# Editing a minibinder against the Obg domain of Hahella chejuensis

A phenylalanine set in a glycine-rich loop is the most distinctive residue of the site considered here, on the Obg domain of the GTPase Obg from Hahella chejuensis. The binder is a helical minibinder of 94 residues. Every structure and every binding outcome described below is a computational prediction, not a measurement.

Target sequence: MKFVDEATIYVEAGKGGNGCLSFRREKYVPKGGPDGGDGGDGGSVILEADESINTLIDYRYTRKFKAANGESGRGGNCTGASGADLVLKVPVGTTIIDTDIDEVLGDLVEVGQQIKVAQGGFHGLGNTRYKSSVNQAPRQTKPGQPGESRNIRLELKVL

Starting design: MLRRLRRRAVRRARRAARALGLSGGDAERLYEEIMQLVLMQRYEEMREQGYTVEEIGIVLRDPRQQGVYIRAALRLLRRIERRARRAARRAARQ

Computed backbone of the complex, before any changes:
């Protein structure tokens, strides 16, 4: 096996968005029930084979990549937007290796093929989820969870 | 996807079991024990954040998060295997 081109990069998926603390507001009603929505999931990091990319050289100079965090929830039971996935373009024929565990994650062998290399974090919970017969106006929320992060090696093989 | 990742983790567990001097037939048991440790650690972290048992169940059962836990188990199994192999090499040199 011959290696012509390689790079090692750090990828970080986005954090989930926080849950919202909110209550419905209506004219002449002193206090409404909870209406805080959940946060959105964090964005994932995805590698995609692209026929217009022939080398890994750019990844030798930019080595850290982070996908967008999820947005916080809002009132009106509105869920926050999920963070955008980060799509990184690599040559067709690139092998992806997780260097933390010495495992091949996959080979990108067809144009447009994708492999997710870091999973976005799970969203936080809005106060609406805590309503109960004992607590009609809950003030509890939960934060979003962190995204996955890892070091990967990209290798382009000579055929 | 998750099926392939689980198979890799069981394969790594087999290597780790052999490096520890256990039979190869213990690989799935070792994998399950390591997965339980990973999930318990995550559970304890979320309890410290104030999550209830029910809320943690929602997070841990999310299909999109399952790969994260299997990969964490792979990291732990790799450390176990490497440590056992280093110890065996030291013993052989003495």

Each candidate is made from the baseline, the best design so far, and compared with it. Target residues are labelled as such, and all others belong to the binder.

## R64N+R82N

Two arginines in helix 4 become smaller, neutral asparagines. Their original contacts are unknown, because the starting design cannot be placed reliably on the target. With R64N+R82N in place, predicted binding stays equally poor. Removing these charges yields no dependable pose, and the starting design remains the baseline.

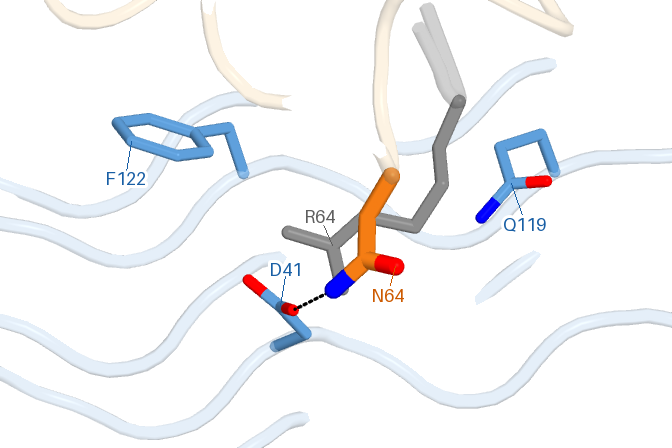
R64N is shown with target D41, Q119 and F122, with the old side chain in gray, the new one in orange and target residues in blue. In every panel, a dashed line is a polar contact in that particular model; the discussion ignores those that don't recur across predictions.

## L30F

L30 in helix 2, which has no assignable partner, becomes an aromatic phenylalanine. This edit seems inconsequential for predicted binding. The binder still has no settled position, so there are no contacts to interpret, and the edit is dropped.

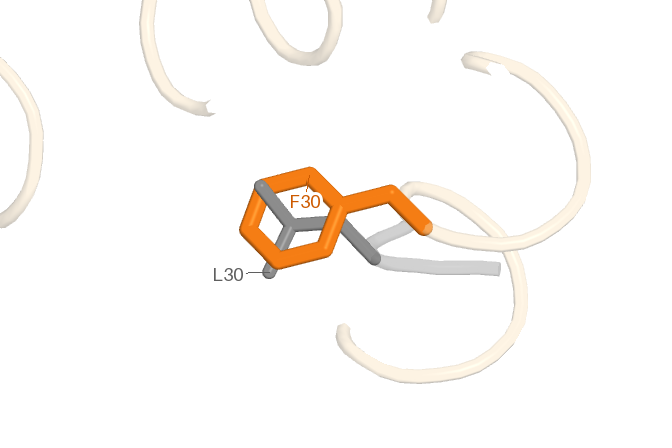
L30F is shown with no target residue near enough to draw.

## A17L+Y51W

A17 in helix 1 grows to leucine, and Y51, in the loop between helices 2 and 3, becomes tryptophan. Neither has known contacts beforehand. The computed verdict is that the pair strongly stabilizes binding, and it becomes the baseline.

The binder now has a defined pose. W51 rests against target L125, K142 and Q145, while L17 makes no lasting contact. The broad indole ring plausibly anchors the loop by covering a leucine and the aliphatic portions of its polar neighbors, although this candidate does not separate the two edits.

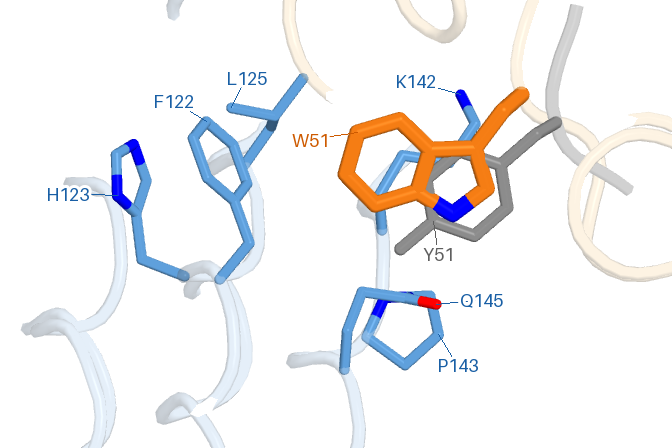
Y51W is shown with target F122, H123, L125, K142, P143 and Q145.

## Q36R+Q65W

Q36 in helix 2, which has no regular target partner, becomes arginine. Q65 in helix 4, which hydrogen-bonds to the backbone of target G120, becomes tryptophan. With both in place, the target is predicted to be engaged about as well as by the baseline.

R36 stays out of the interface, and W65 lies against target Q119, G147 and E148. The added packing may roughly repay the lost hydrogen bond. Neither edit is kept.

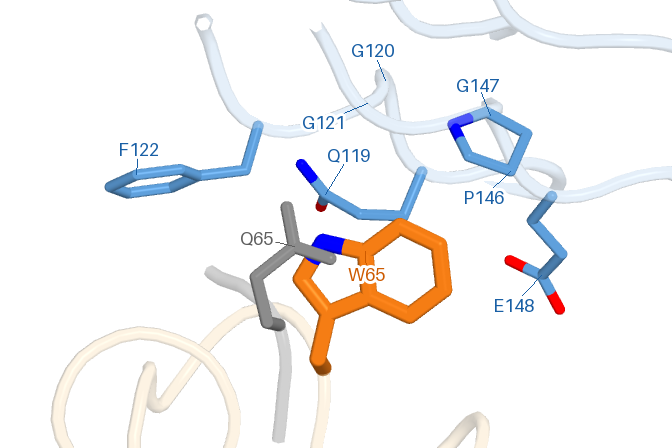
Q65W is shown with nearby target residues, including Q119, G120, G147 and E148.

## Q65M+Y69F

In helix 4, methionine replaces Q65, the partner of the target G120 backbone, and Y69, which has no stable contact, loses its hydroxyl. The variant is expected to bind about as strongly as the baseline.

M65 only grazes target Q119, and F69 remains unengaged. Elsewhere, R8 gains a salt bridge to target E103 and R42 loses its hydrogen bond to target Q145, changes that may offset each other. The baseline is unchanged.

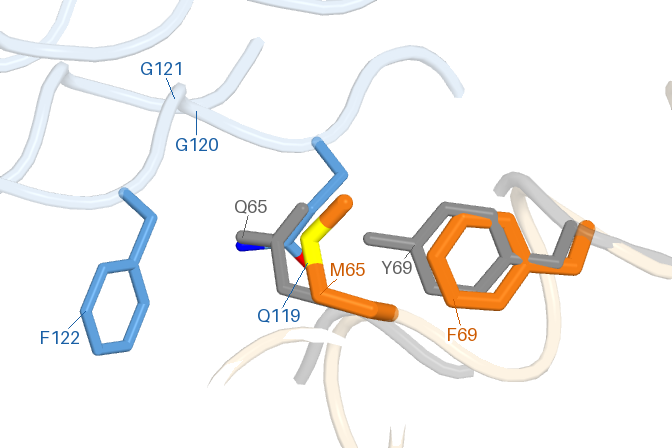
Q65M+Y69F is shown with target Q119, G120, G121 and F122.

## R61E

This edit reverses the charge of R61, a helix 3 residue with no persistent target contact. With R61E in place, predicted binding falls slightly, and arginine is retained.

E61 also has no partner, but helix 4 contacts shift. R78 loses its salt bridge to target D102, while R75 gains one to target D98 and approaches the like-charged target R150. Any effect is probably indirect, perhaps because a less positive binder suits this acidic stretch less well.

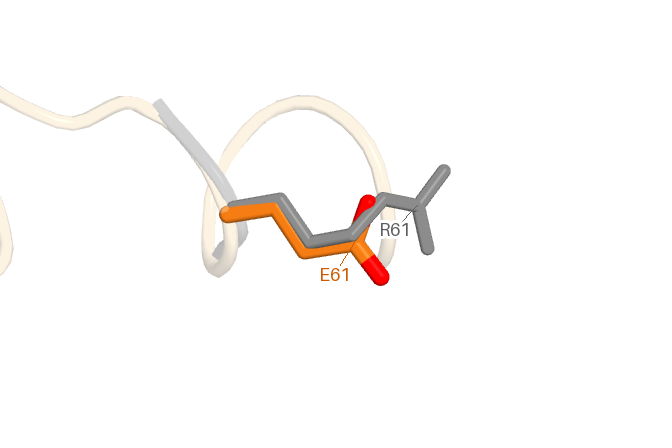
R61E is shown with no target residue within drawing distance.

## Q65H+L74Y

Two helix 4 residues become aromatic: Q65, bonded to the backbone of target G120, and L74, which leans on target I101. The pair appears unfavorable to predicted binding and is set aside.

H65 contacts target Q119 and G121, and Y74 both packs against target I101 and hydrogen-bonds to its backbone. R12, however, loses its own bond to that backbone and its salt bridge to target E103. Tyrosine may displace a more useful partner, though a cost from histidine cannot be excluded.

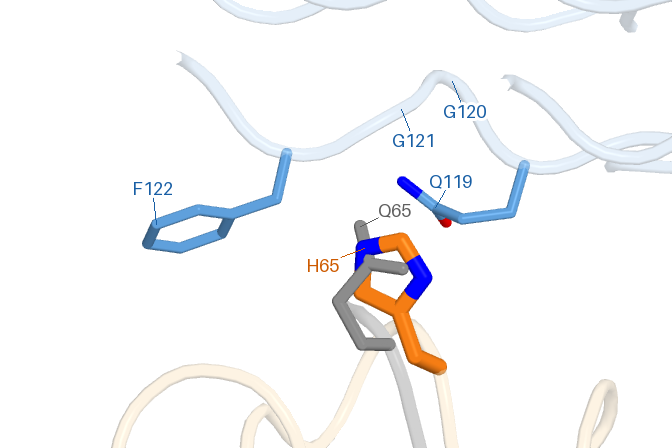
Q65H is shown with target Q119, G120, G121 and F122.

## M1L+R75M

The N-terminal M1, which has no consistent contact, becomes leucine. R75 in helix 4, which lies against target I101, becomes methionine. The computed verdict is strongly destabilizing for binding, and the baseline stands.

L1 remains free, and M75 touches target D100 and I101. Farther away, Q49 releases target P143 and Q145, and E55 loses its salt bridge to target K142. Removing a positive charge beside an acidic target loop may shift the whole binder, although R75M is not tested alone.

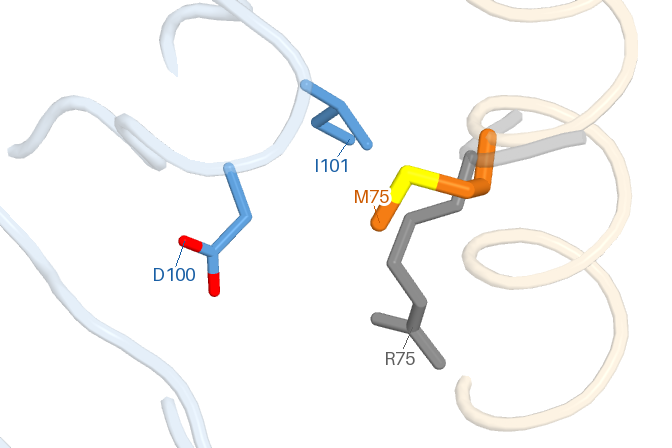
R75M is shown with target D100 and I101.

## V59L+R71K

V59 in helix 3, seated on target F122, becomes leucine. Lysine replaces R71 in helix 4, which forms a salt bridge with target E148 and lies against target R150 despite their like charges. With these edits, modelled engagement of the target is far worse than for the baseline, and both are discarded.

No reliable pose remains. Leucine may crowd the phenylalanine, or lysine may fail to reproduce the reach and flat guanidinium group of arginine. Both edits are chemically conservative, which is no guarantee of tolerance at an interface.

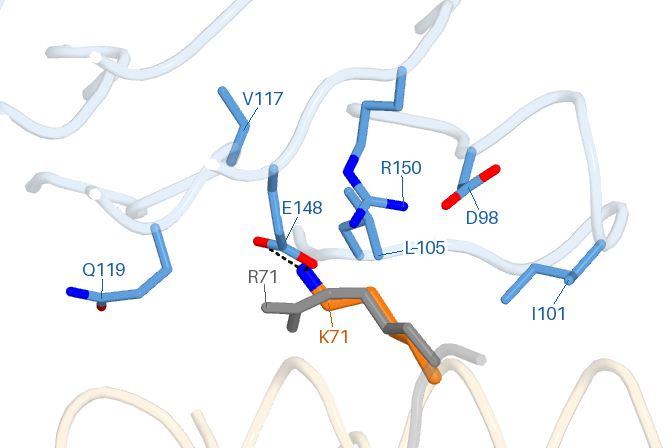
R71K is shown with nearby target residues, including Q119, E148 and R150.

## V59T+R75S

V59, against target F122, becomes the similarly shaped but polar threonine, and R75, against target I101, shrinks to serine. This variant is predicted to bind less strongly than the baseline and is not kept.

T59 still meets target F122, but S75 scarcely reaches target I101. As with M1L+R75M, Q49 leaves target P143 and the bridge from E55 to target K142 breaks. The recurrence suggests that R75 helps hold the overall pose, though a hydroxyl beside the phenylalanine could also be costly.

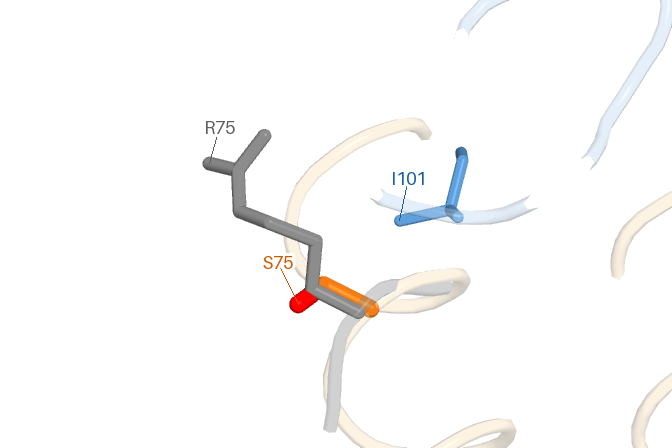
R75S is shown with target I101.

## E55F+D62W

Two acidic residues become large aromatics. E55 in helix 3 contacts target L125 and Y130, hydrogen-bonds to that tyrosine and forms the salt bridge to target K142. D62, in the following loop, touches target F122. With E55F+D62W in place, predicted binding falls sharply, and the baseline is retained.

The binder can no longer be placed with confidence. Phenylalanine cannot supply the polar interactions of E55, which is a likely cause, and tryptophan may also be too bulky at position 62.

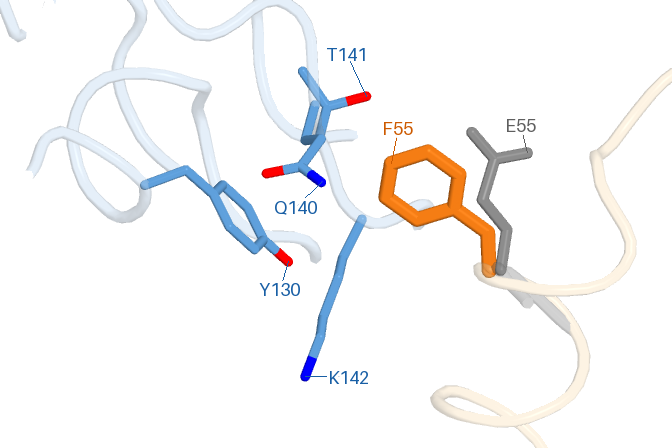
E55F is shown with target Y130, Q140, T141 and K142, with the old binder laid onto the new pose.

## G50D

Aspartate replaces the loop residue G50, whose backbone hydrogen-bonds to target K142. The edit seems to matter little for predicted binding and is not adopted.

D50 keeps the same bond, presumably because a backbone interaction needs no particular side chain. Q49 loses contact with target P143 here too, which suggests that this loss alone does not explain the earlier declines.

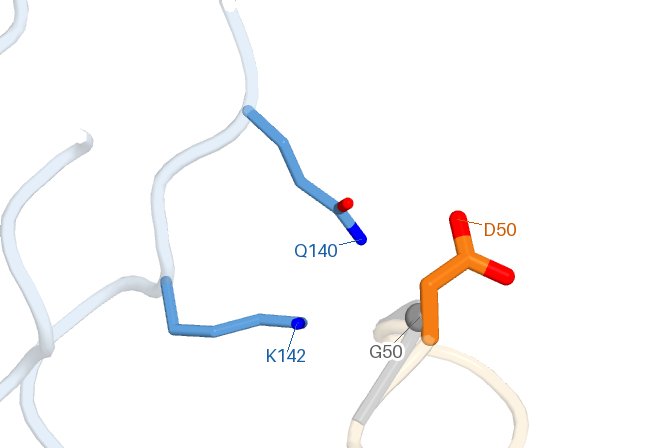
G50D is shown with target Q140 and K142.

## L17A+A91R

L17 in helix 1 reverts to alanine, and A91 near the end of helix 4 becomes arginine. Neither has a steady partner on the target. The computed verdict is neutral for binding, so the baseline keeps L17 and A91.

The new residues also stay out of the interface. Since leucine appears dispensable, the earlier gain from A17L+Y51W most likely comes from the tryptophan.

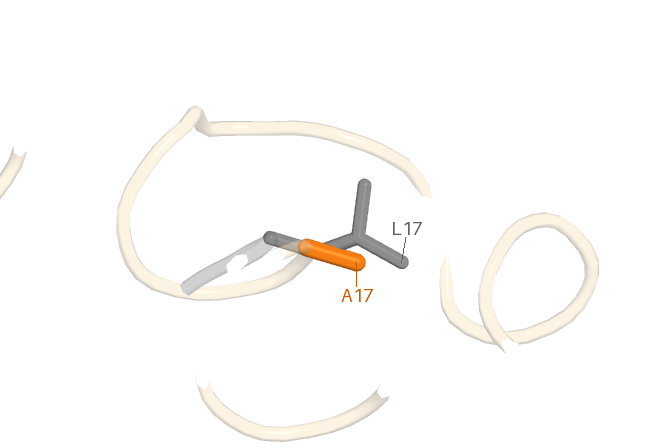
L17A is shown with no target residue close enough to include.

## W51Y+V68P

W51, which covers target L125, K142 and Q145, reverts to tyrosine. V68 in helix 4, which contacts target Q119 and E148, becomes proline. The target is predicted to be engaged far worse than by the baseline, and neither edit is kept.

Y51 hydrogen-bonds to target Q145 and the backbone of target P143 but no longer reaches target L125, and E55 loses its bridge to target K142. P68 retains the partners of valine. The new hydrogen bonds may not compensate for lost nonpolar packing, but proline can also distort a helix, so the cause is unresolved.

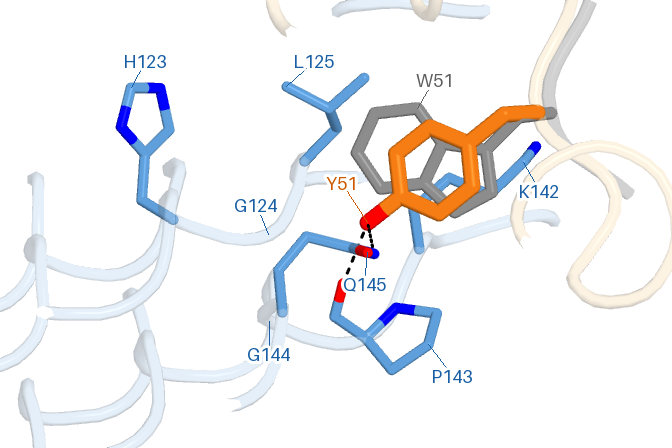
W51Y is shown with nearby target residues, including L125, K142, P143 and Q145.

## L74M

L74 in helix 4, resting on target I101, becomes methionine. The variant is predicted to bind slightly more strongly than the baseline, and L74M is carried forward with A17L+Y51W.

M74 keeps the contact with target I101 and extends to target E103. A flexible, unbranched side chain probably follows this surface a little better. Unlike in the candidate containing Y74, the contacts of R12 survive.

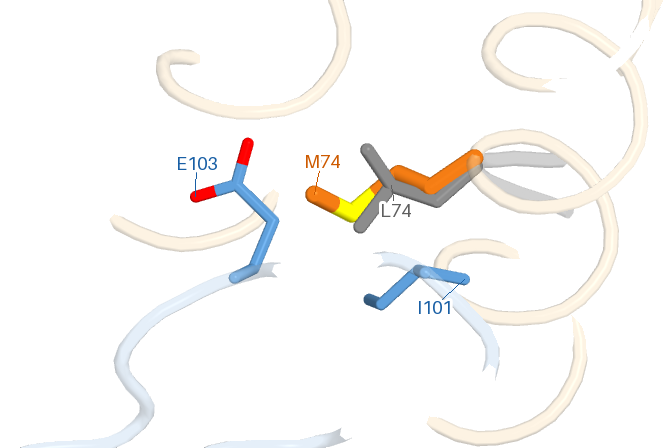
L74M is shown with target I101 and E103.

## R42N+R64E

R42 in helix 2, hydrogen-bonded to target Q145, shortens to asparagine. R64 in helix 4, salt-bridged to target D41, becomes glutamate. With R42N+R64E in place, predicted binding drops steeply, and both arginines are retained.

N42 has no lasting contact, while E64 turns to target K116 and Q119. W51 also loses its packing against target Q145, as does E55 against target Y130. The new salt bridge from E64 to target K116 apparently cannot make up for these losses, to which either edit may contribute.

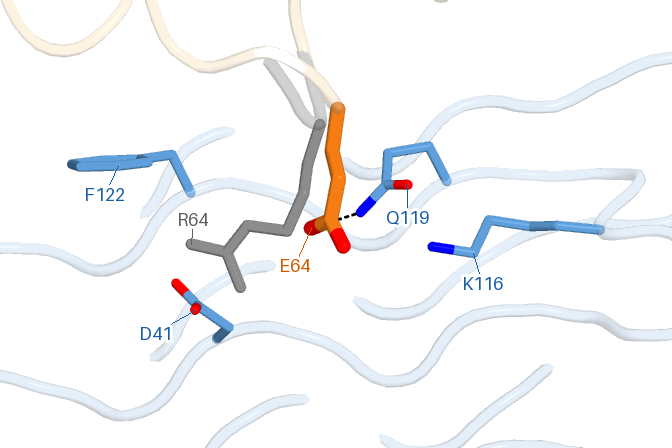
R64E is shown with target D41, K116, Q119 and F122.

## L60F+Q65M

L60 in helix 3, which has no regular target contact, becomes phenylalanine. Q65, bonded to the backbone of target G120, becomes methionine. The pair appears favorable to predicted binding and joins the baseline.

M65 now sits against target Q119 and F122, and R64 adds a contact with target Q119. F60 has no steady partner. Because Q65M+Y69F is neutral in an earlier baseline, any benefit of methionine seems to depend on context. F60 may adjust the binder's own packing, or M74 may alter its seating, but the contacts do not settle this.

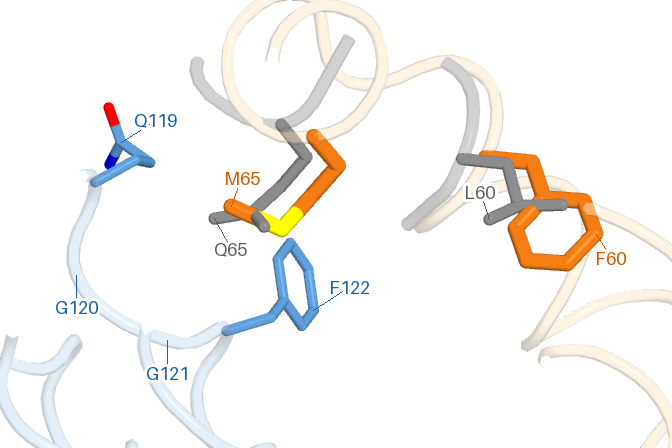
L60F+Q65M is shown with target Q119, G120, G121 and F122.

## R64H+M65Q

Histidine replaces R64, which bridges to target D41 and touches target Q119. M65, against target Q119 and F122, reverts to glutamine. The variant is expected to bind far less strongly than the baseline and is not adopted.

H64 hydrogen-bonds to target Q119 but forms no salt bridge. Q65 regains the backbone of target G120 and still touches target F122, while M46 loses target Q145. Since earlier baselines accommodate glutamine, the missing bridge to target D41 is a likely contributor, as in R42N+R64E, though neither candidate isolates it.

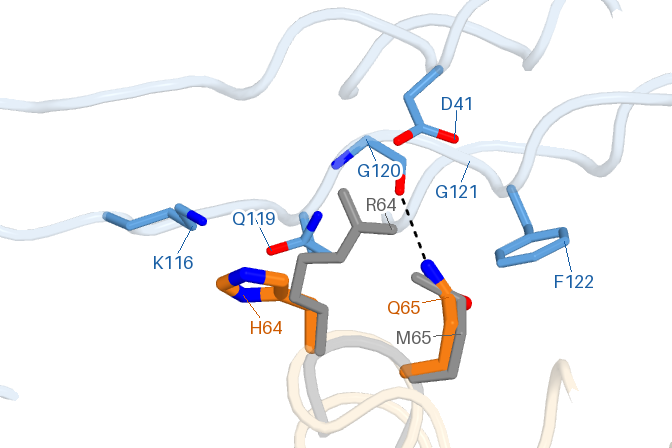
R64H+M65Q is shown with target D41, K116, Q119, G120, G121 and F122.

## The design carrying A17L+Y51W+L60F+Q65M+L74M

The best design overall carries these five edits. Its predicted binding is far better than that of the starting design, and its interface is modelled with moderate confidence.

Final sequence: MLRRLRRRAVRRARRALRALGLSGGDAERLYEEIMQLVLMQRYEEMREQGWTVEEIGIVFRDPRMQGVYIRAAMRLLRRIERRARRAARRAARQ

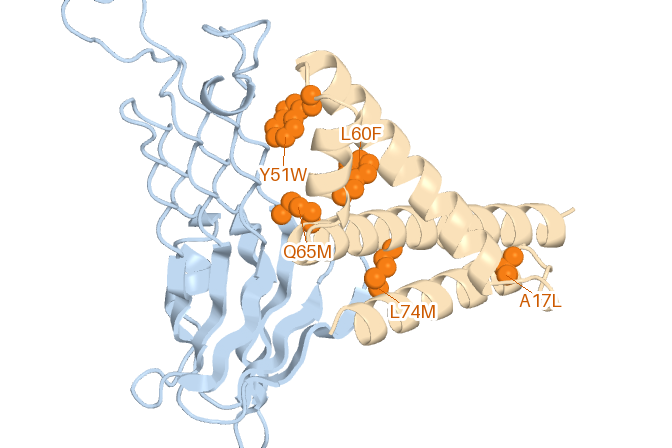
The whole final complex is shown with the target in pale blue, the binder in pale orange and the side chains that differ from the start as orange spheres.

## What the target wants from a binder

The predictions favor tryptophan at position 51, which in the final design spans target F122, L125, K142, P143 and Q145. Beside it, they favor a glutamate at 55 that pairs with target K142 and Y130; every candidate that loses this salt bridge fares worse. Around target F122, the preferred combination is a compact valine at 59 and methionine at 65, accompanied by phenylalanine at 60.

Along helix 4, the predictions favor long, positive side chains facing acidic target residues: R64 toward target D41, R71 toward target E148, and R75 beside target D100 and I101. A flexible nonpolar residue at 74 gives a slight advantage and leaves R12 free to pair with target E103.

The changes to avoid are replacing those interface arginines, placing aromatics at 55, 62 or 74, altering V59, and putting proline at 68. These warnings come from paired edits, so they mark risks without establishing individual causes. Edits confined to positions outside the interface offer little predicted benefit.